The target was a DUF2622 domain-containing protein from Enterobacterales.

Target sequence: MAIYTVRVVLRGAEWDTYEKLHESMQASGYTREVTSDDGVVFKLPDAEYVTTKSIDVYQVRDEVLRIAKTYNFDPQVLVTEAVQWAWALQKA

Starting binder sequence: GKLLVTVEAKDASDDAAKLVLGFQKGNGKSAIVEAEVSSRTGNVATAEAEVDPKDNVPVGAAFYDKDNKIKFDSDDLEIKKKLIQ

A model of the two together, with the target as the first chain:
């Protein structure tokens, strides 16, 4: 199991298209929130997702790209495996 | 007139339930149309949607299951368009 952060940019898309992307991403286990060790939930920045999966970084990229191509011909997808992370975010 | 967009997925799984079409509207903004799978013949799933002919620039298509999990993406799909009345 590894933690991945994912950024998806749909060039030229409006917010309602992003809303649909979020629904599809959430259904596949990608959420826009992080939970601290103390159980406090924080909202990730726009266009950011987090997931915990047993597949590797390339498979995560391919899964996300597959979903994003529903909404955009040439989406931008960046996946990073988190070794350590820290944040200053708003509570959800 | 309307534009009938027909999308077929070969080797479709039984659990493909809906088509999601992404396309660019005449004003350059994106739009989404959803349609239920209308037929299955063997391993081919078919869905159809009617769109405004002005909004006919597709940006993507995929089939999703009832839980919104993607089953097939635009690289695996055949898309046909026909102007109808």
């Amino acid at each position: 199991m590894a933690i991945y952060t994912v950024r998806v940019v749909l060039r030229g898309a409006e917010w309602d298209t992003y809303e649909k992307l979020h629904e599809s991403m959430q259904a596949s286990g990608y959420t826009r929130e992080v939970t601290s060790d103390d159980g406090v939930v924080f909202k990730l920045p726009d266009a950011e997702y987090v997931t915990t999966k047993s597949i590797d970084v390339y498979q995560v990229r391919d899964e996300v790209l597959r979903i994003a191509k529903t909404y955009n011909f040439d989406p931008q997808v960046l996946v990073t495996e988190a070794v350590q992370w820290a944040w200053a975010l708003q509570k959800a | 007139g309307k534009l009938l967009v027909t999308v077929e997925a070969k080797d479709a799984s039984d659990d493909a339930a809906k088509l999601v079409l992404g396309f660019q509207k005449g004003n350059g903004k994106s739009a989404i149309v959803e349609a239920e799978v209308s037929s299955r013949t063997g391993n081919v799933a078919t869905a159809e949607a009617e769109v405004d002919p002005k909004d006919n620039v597709p940006v993507g298509a995929a089939f999703y299951d009832k839980d919104n999990k993607i089953k097939f993406d635009s690289d695996d799909l055949e898309i046909k368009k026909k102007l109808i009345q």

Every structure and outcome here reflects a computed prediction of the interface, not a laboratory measurement.

## Candidate 1: Asn68

Isoleucine in place of Asn68, in a binder loop, was expected to hurt. The mutation exchanged a polar amide for a branched hydrocarbon. Neither this candidate nor the starting binder could be placed reliably on the target, so no contacts explained the difference. The starting binder remained the parent sequence.

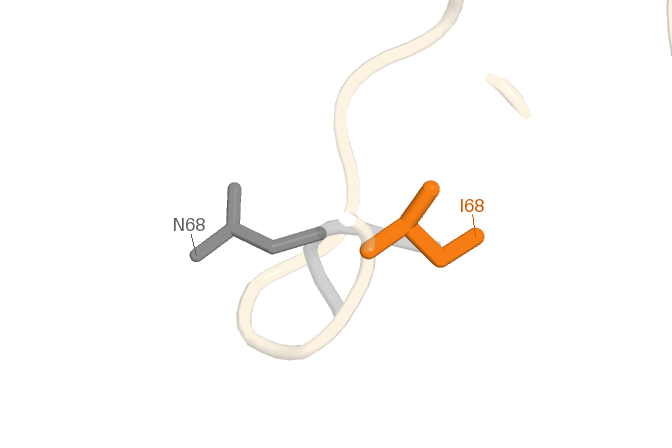
Isoleucine (orange) in place of binder Asn68 (gray), with the old binder laid onto the new pose and no target residue (otherwise blue) near enough to draw. Only one of the repeated predictions is pictured each time, with dashes for its possible hydrogen bonds; the text counts only contacts that most of the models share.

## Candidate 2: Val59 and Asp73

Leucine in place of Val59 in the binder's sixth strand, combined with tyrosine in place of Asp73 in a loop, was expected to hurt. One mutation enlarged a hydrophobic side chain, and the other traded a negative charge for an aromatic ring. The binder's position stayed uncertain, and neither mutation could be blamed separately.

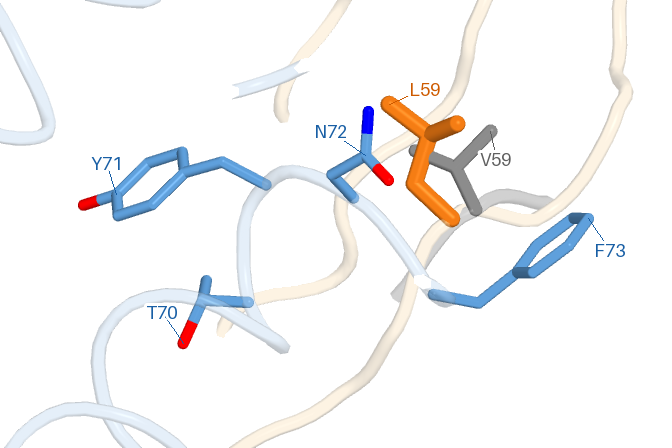
Leucine in place of binder Val59, with target Thr70, Tyr71, Asn72 and Phe73.

## Candidate 3: Tyr64 and Ile70

This candidate put leucine in place of Tyr64 in the binder's sixth strand and proline in place of Ile70 in a loop, a pairing expected to hurt. It removed a hydroxyl-bearing ring and constrained the loop backbone. Without a dependable complex before or after, the cause remained open.

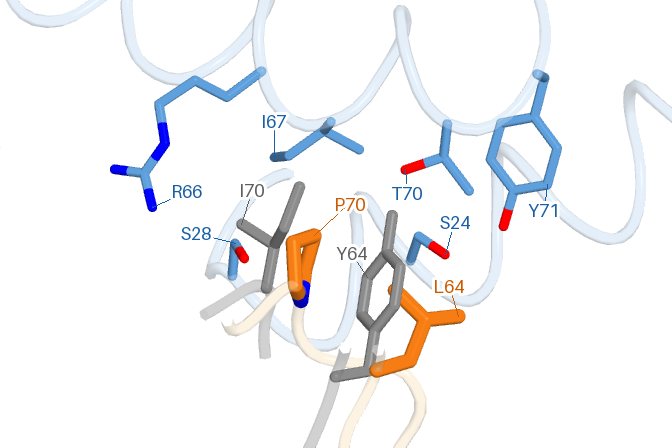
Leucine in place of binder Tyr64 and proline in place of Ile70, with target Ser24, Ser28, Arg66, Ile67, Thr70 and Tyr71.

## Candidate 4: Lys29 and Ser74

Together, isoleucine in place of Lys29 in the binder's third strand and phenylalanine in place of Ser74 in a loop were expected to hurt. Both made polar positions hydrophobic, but the added nonpolar surface produced no well-defined interface to interpret. The parent sequence was kept.

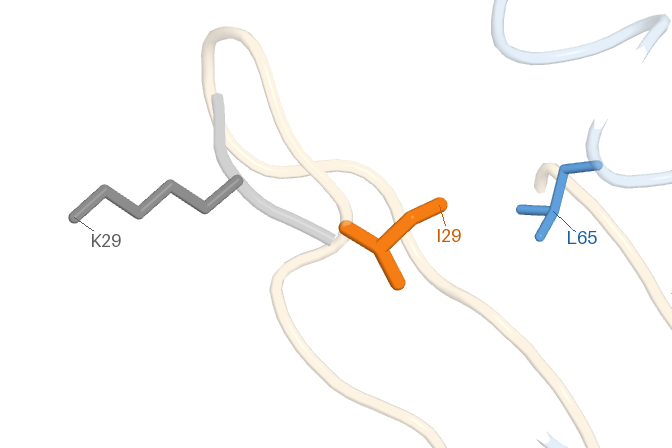
Isoleucine in place of binder Lys29, with target Leu65 and the old binder superimposed on the new pose.

## Candidate 5: Phe23

Tyrosine in place of Phe23, in the binder's second strand, was expected to help. With one hydroxyl added, the binder now took up a credible position on the target. Tyr23 itself made no consistent target contact, so the benefit may have been indirect, perhaps through the shape of the binder's sheet. This candidate became the parent sequence.

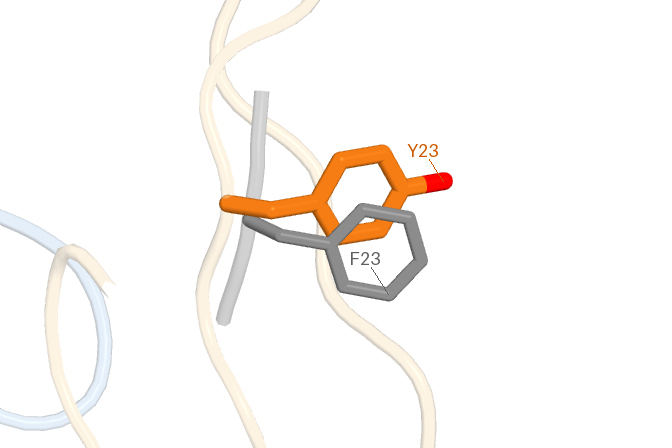
Tyrosine in place of binder Phe23, with no target residue close enough to show.

## Candidate 6: Lys69

In a binder loop, leucine in place of Lys69 was expected to hurt. The lysine had rested against Ala27 in a target helix, whereas the leucine variant had no reliable placement. Although leucine can pack against alanine, it lacks lysine's reach and charged tip, either of which may have mattered here.

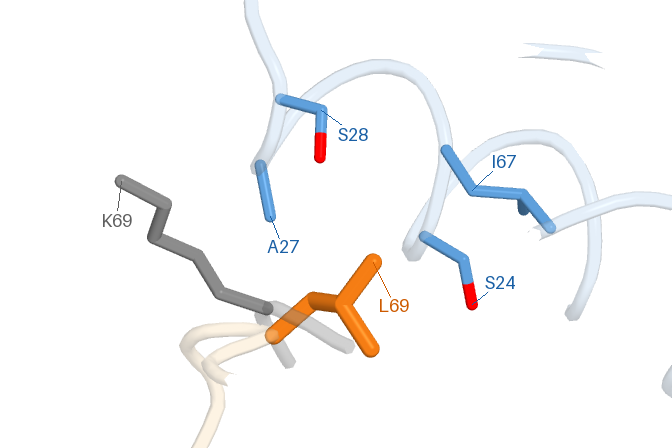
Leucine in place of binder Lys69, overlaid on the earlier design's pose, with target Ser24, Ala27, Ser28 and Ile67.

## Candidate 7: Ser30

Lysine in place of Ser30, in the binder's third strand, was expected to hurt badly. Serine had formed a backbone-to-backbone hydrogen bond with target Gly12 and packed against target Ala13. With lysine, the arrangement of the two proteins became uncertain. A long, charged side chain was probably hard to accommodate where the backbones came so close.

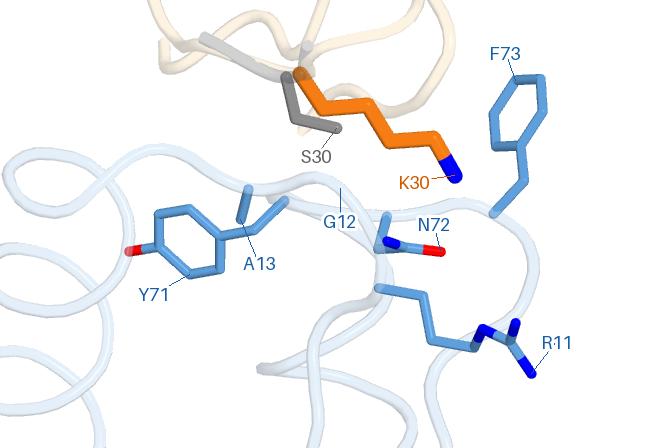
Lysine in place of binder Ser30, with target Arg11, Gly12, Ala13, Tyr71, Asn72 and Phe73.

## Candidate 8: Gly22

Putting histidine in place of Gly22, in the binder's second strand, was expected to hurt severely. Glycine had only grazed target Thr70, and the mutation left the complex poorly defined. Having no side chain may have been what let this part of the sheet lie close to the target.

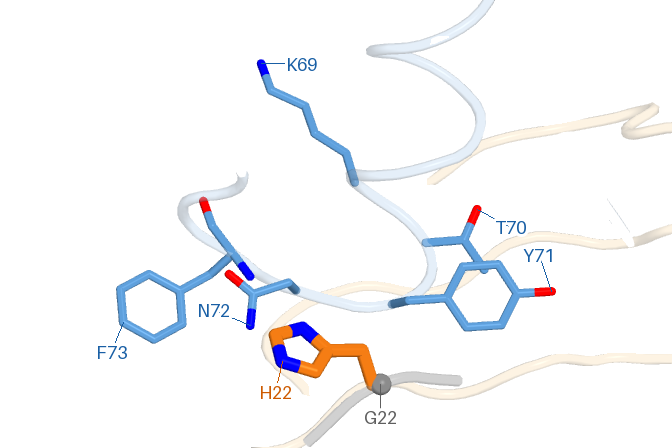
Histidine in place of binder Gly22, with target Lys69 through Phe73.

## Candidate 9: Phe72

Serine in place of Phe72, in a binder loop, was expected to help. Phenylalanine had made only glancing contact with target Arg66, while serine hydrogen-bonded to it through the binder backbone. Binder Ala61 gained packing against target Phe73, as did binder Ser74 against target Lys69. In exchange, binder Glu34 lost its salt bridge to target Lys20, and binder Lys71 lost its backbone hydrogen bond to target Arg66.

Removing a bulky, little-used ring may have let the loop settle more favorably. Ser72 joined Tyr23 in the parent sequence.

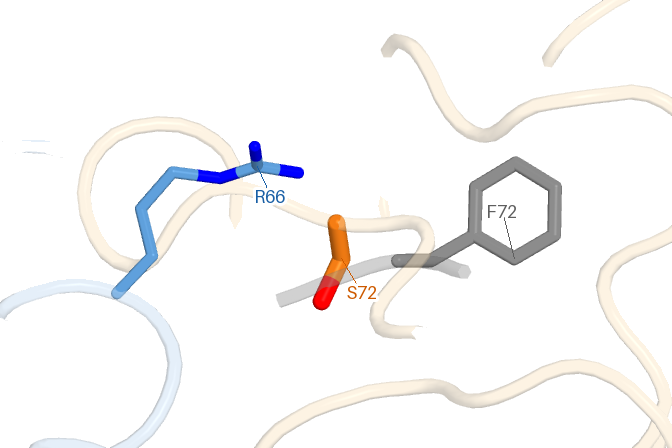
Serine in place of binder Phe72, with target Arg66.

## Candidate 10: Lys29

Tyrosine in place of Lys29, in the binder's third strand, was expected to hurt greatly. Lysine had lain against target Glu14, and no trustworthy interface remained after the mutation. A flexible, positive side chain plausibly suited this acidic loop residue better than a neutral ring, although the original contact was packing and not a salt bridge.

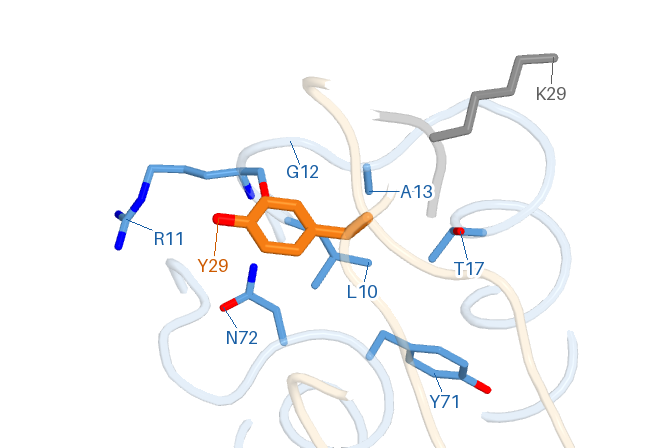
Tyrosine in place of binder Lys29, laid onto the earlier design's pose, with target Leu10 through Ala13, Thr17, Tyr71 and Asn72.

## Candidate 11: Asn43

A binder loop received glycine in place of Asn43, and this was expected to help. Neither residue held a consistent contact with the target. Elsewhere, binder Glu34 regained its salt bridge to target Lys20, while binder Ala61 stopped packing against target Phe73. Glycine might have eased a turn in the binder, but the contacts did not establish a cause. Gly43 was carried forward.

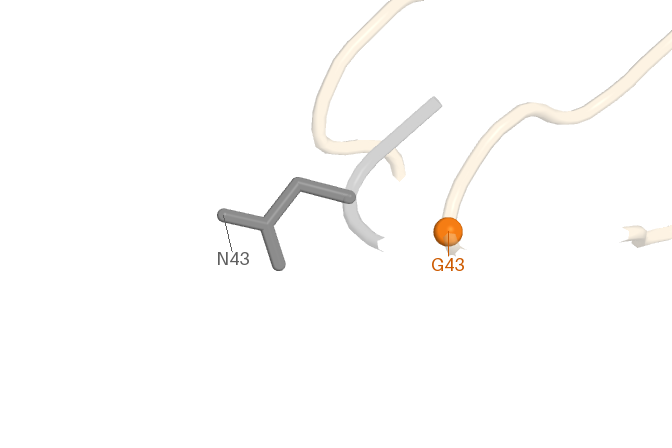
Glycine in place of binder Asn43, with no target residue within drawing range.

## Candidate 12: Gly22 and Asn68

Histidine in place of Gly22 in the binder's second strand, along with lysine in place of Asn68 in a loop, was expected to hurt badly. Glycine had brushed target Thr70, and asparagine had skimmed target Glu23, Ser24 and Ala27. With both enlarged, the binder could no longer be positioned with confidence. Candidate 8 made histidine a likely contributor, but lysine's share was unknown.

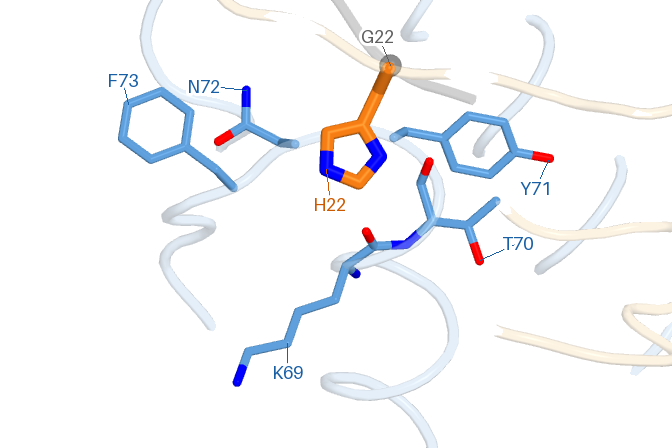
Histidine in place of binder Gly22, with target Lys69, Thr70, Tyr71, Asn72 and Phe73.

## Candidate 13: Val59

In the binder's sixth strand, aspartate in place of Val59 was expected to hurt considerably. The position kept its backbone-to-backbone hydrogen bond with target Phe73. However, binder Ser30 lost its backbone bond to target Gly12, and binder Asp73 and Ser74 no longer packed against target Arg66 and Lys69, respectively. Valine favors strands and tolerates burial, so a charged replacement probably disturbed how the sheet met the target.

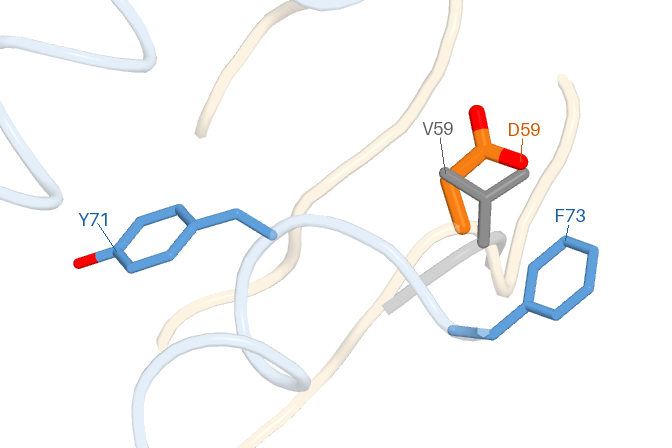
Aspartate in place of binder Val59, with target Tyr71 and Phe73.

## Candidate 14: Gly22

Histidine in place of Gly22, now the sole mutation in a parent sequence carrying Ser72 and Gly43, was expected to hurt severely. Where glycine had scarcely reached target Thr70, histidine packed against target Thr17 and Tyr71 and hydrogen-bonded to the Tyr71 backbone. Meanwhile, the backbone bond between binder Ser30 and target Gly12 disappeared. The ring seemed to win local contacts at the expense of the neighboring strand's fit.

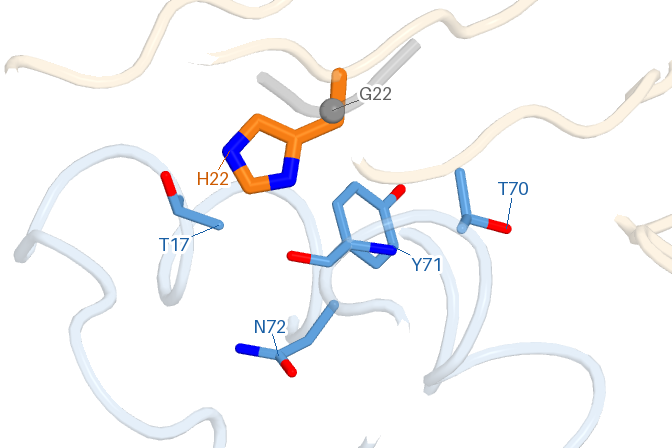
Histidine in place of binder Gly22, with target Thr17, Thr70, Tyr71 and Asn72.

## Candidate 15: Ile70

Proline in place of Ile70, in a binder loop, was expected to hurt a great deal. Isoleucine had packed against Arg66 and Ile67 on a target helix, while the proline variant gave no dependable complex. Proline offers less hydrophobic reach and restricts the backbone, and either property could have spoiled the loop's fit.

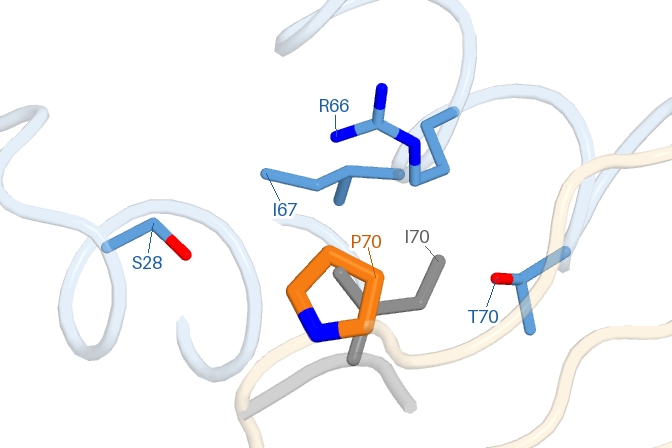
Proline in place of binder Ile70, with target Ser28, Arg66, Ile67 and Thr70.

## Candidate 16: Val20 and Ser74

Isoleucine in place of Val20 in the binder's second strand, combined with glutamate in place of Ser74 in a loop, was expected to help. Isoleucine preserved valine's packing against target Thr70. Glutamate kept serine's contacts with target Lys69 and Phe73 and added a salt bridge to that lysine. Farther away, binder Lys25 gained a salt bridge to target Glu14, and binder Ser30 a hydrogen bond to the backbone of target Ala13.

Better charge pairing was a plausible explanation, but neither mutation was tested alone. Both entered the parent sequence.

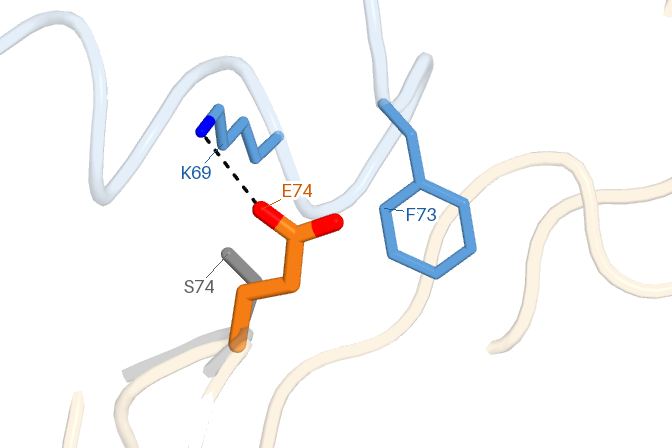
Glutamate in place of binder Ser74, with target Lys69 and Phe73.

## Candidate 17: Ser30 and Asp67

The pairing of tryptophan in place of Ser30, in the binder's third strand, with phenylalanine in place of Asp67, in a loop, was expected to hurt greatly. Tryptophan retained the backbone bond to target Gly12, but traded serine's side-chain hydrogen bonds for packing against target Gly12, Ala13, Asn72 and Phe73. Binder position 67 only grazed target Ala27 in either form.

Binder Ile20 and Asn68 gained packing against target Tyr71 and Glu23, respectively, and binder Gly22 gained a backbone bond to target Thr70. Yet the backbone bonds from binder Val59 to target Phe73, and from binder Ala61 to target Lys69 and Thr70, were lost. The large indole may have shifted the sheet, though its effect was not separated from the phenylalanine's.

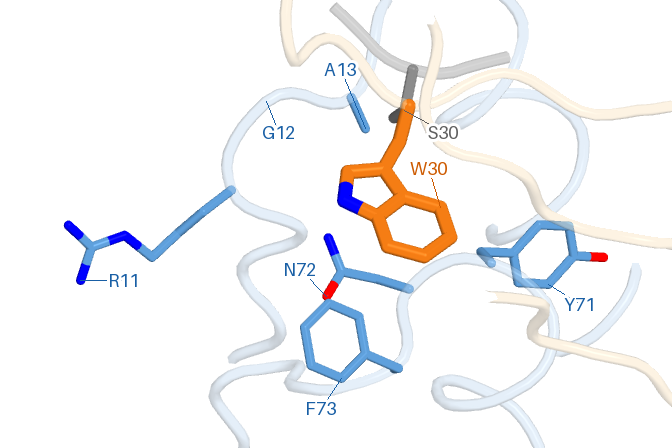
Tryptophan in place of binder Ser30, with target Arg11 through Ala13 and Tyr71 through Phe73.

## Candidate 18: Ser30

Glycine in place of Ser30, in the binder's third strand, was expected to hurt. The backbone-to-backbone bond with target Gly12 survived, but the serine hydroxyl's bonds to the backbone of target Gly12 and Ala13 were gone. Small size alone therefore seemed insufficient: this target loop apparently favored a short side chain that could also hydrogen-bond.

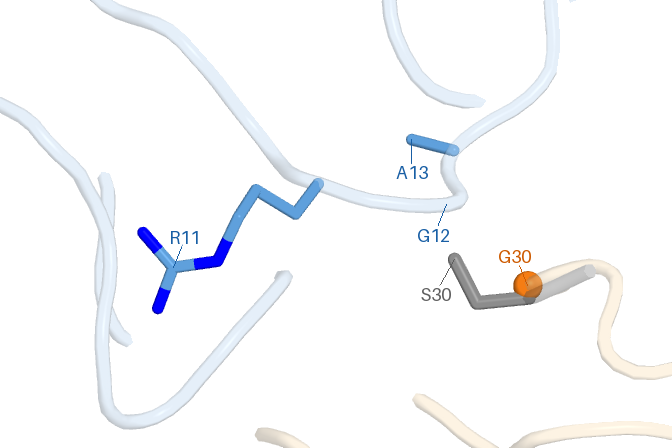
Glycine in place of binder Ser30, with target Arg11, Gly12 and Ala13.

## Candidate 19: Asp73

On its own, tyrosine in place of Asp73, in a binder loop, was expected to hurt badly. Aspartate had both packed against target Arg66 and formed a salt bridge with it, and tyrosine kept only the packing. Binder Ser30 also exchanged its side-chain bonds to target Gly12 and Ala13 for packing against Ala13, and binder Pro58 lost contact with target Phe73. Losing the charge pair probably unsettled the wider interface.

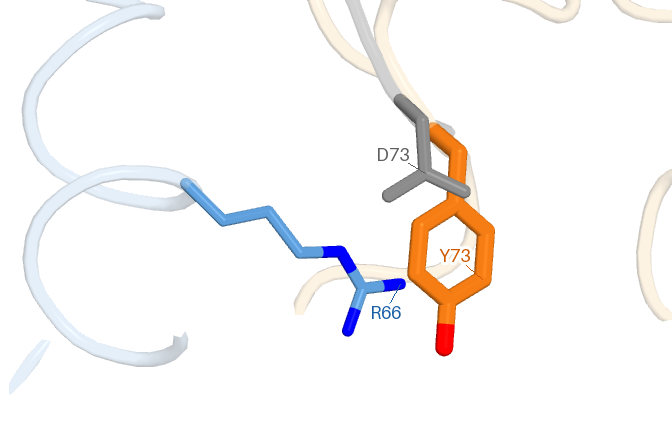
Tyrosine in place of binder Asp73, with target Arg66.

## The resulting binder

The best design was candidate 16. It carried tyrosine in place of Phe23, serine in place of Phe72, glycine in place of Asn43, isoleucine in place of Val20 and glutamate in place of Ser74. Together these mutations were expected to help greatly relative to the starting binder, and the interface was predicted with confidence.

Final binder sequence: GKLLVTVEAKDASDDAAKLILGYQKGNGKSAIVEAEVSSRTGGVATAEAEVDPKDNVPVGAAFYDKDNKIKSDEDDLEIKKKLIQ

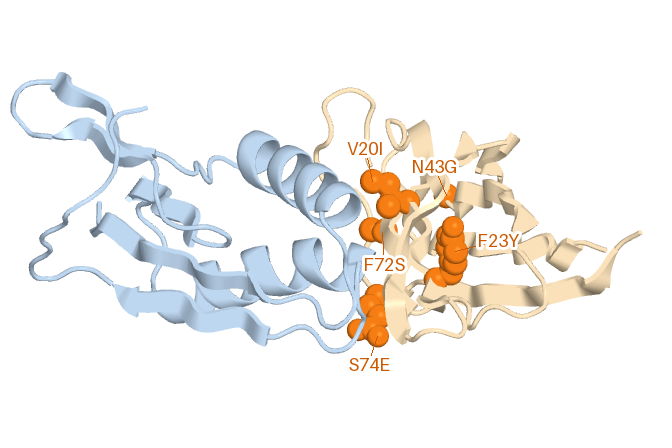
The whole final complex, with the target in pale blue, the binder in pale orange and the side chains that differ from the start as orange spheres.

## What the predictions favored

The predictions favored close backbone pairing, with binder Ser30 bonded to target Gly12, binder Val59 to target Phe73, and binder Ala61 to target Lys69 and Thr70. That fit appeared to need a small hydroxyl-bearing side chain at binder position 30, a compact hydrophobic one at 59 and glycine at 22.

Mostly nonpolar packing surrounded those bonds. Binder Ile20, Ala62 and Tyr64 gathered around target Thr70, with the tyrosine also hydrogen-bonding to it and touching target Ser24. Binder Ile32 lay against target Lys20 and Tyr71, binder Pro58 against target Phe73, and binder Ile70 against target Arg66 and Ile67. Lysines were preferred at binder positions 29 and 69, beside target Glu14 and Ala27.

The favored charges complemented the target's: binder Lys25, Glu34, Asp73 and Glu74 paired with target Glu14, Lys20, Arg66 and Lys69, respectively. Of these pairs, only that of Asp73 was probed by a single mutation. At binder position 72, serine was preferred to phenylalanine and offered its backbone to target Arg66.

The predictions argued against bulk at binder positions 22 and 30, a negative charge at 59, proline at 70, and hydrophobic or aromatic replacements for the charged residues at 29, 69 and 73. Candidates that gained side-chain packing while losing the established hydrogen bonds to the target's backbone were expected to bind much less well.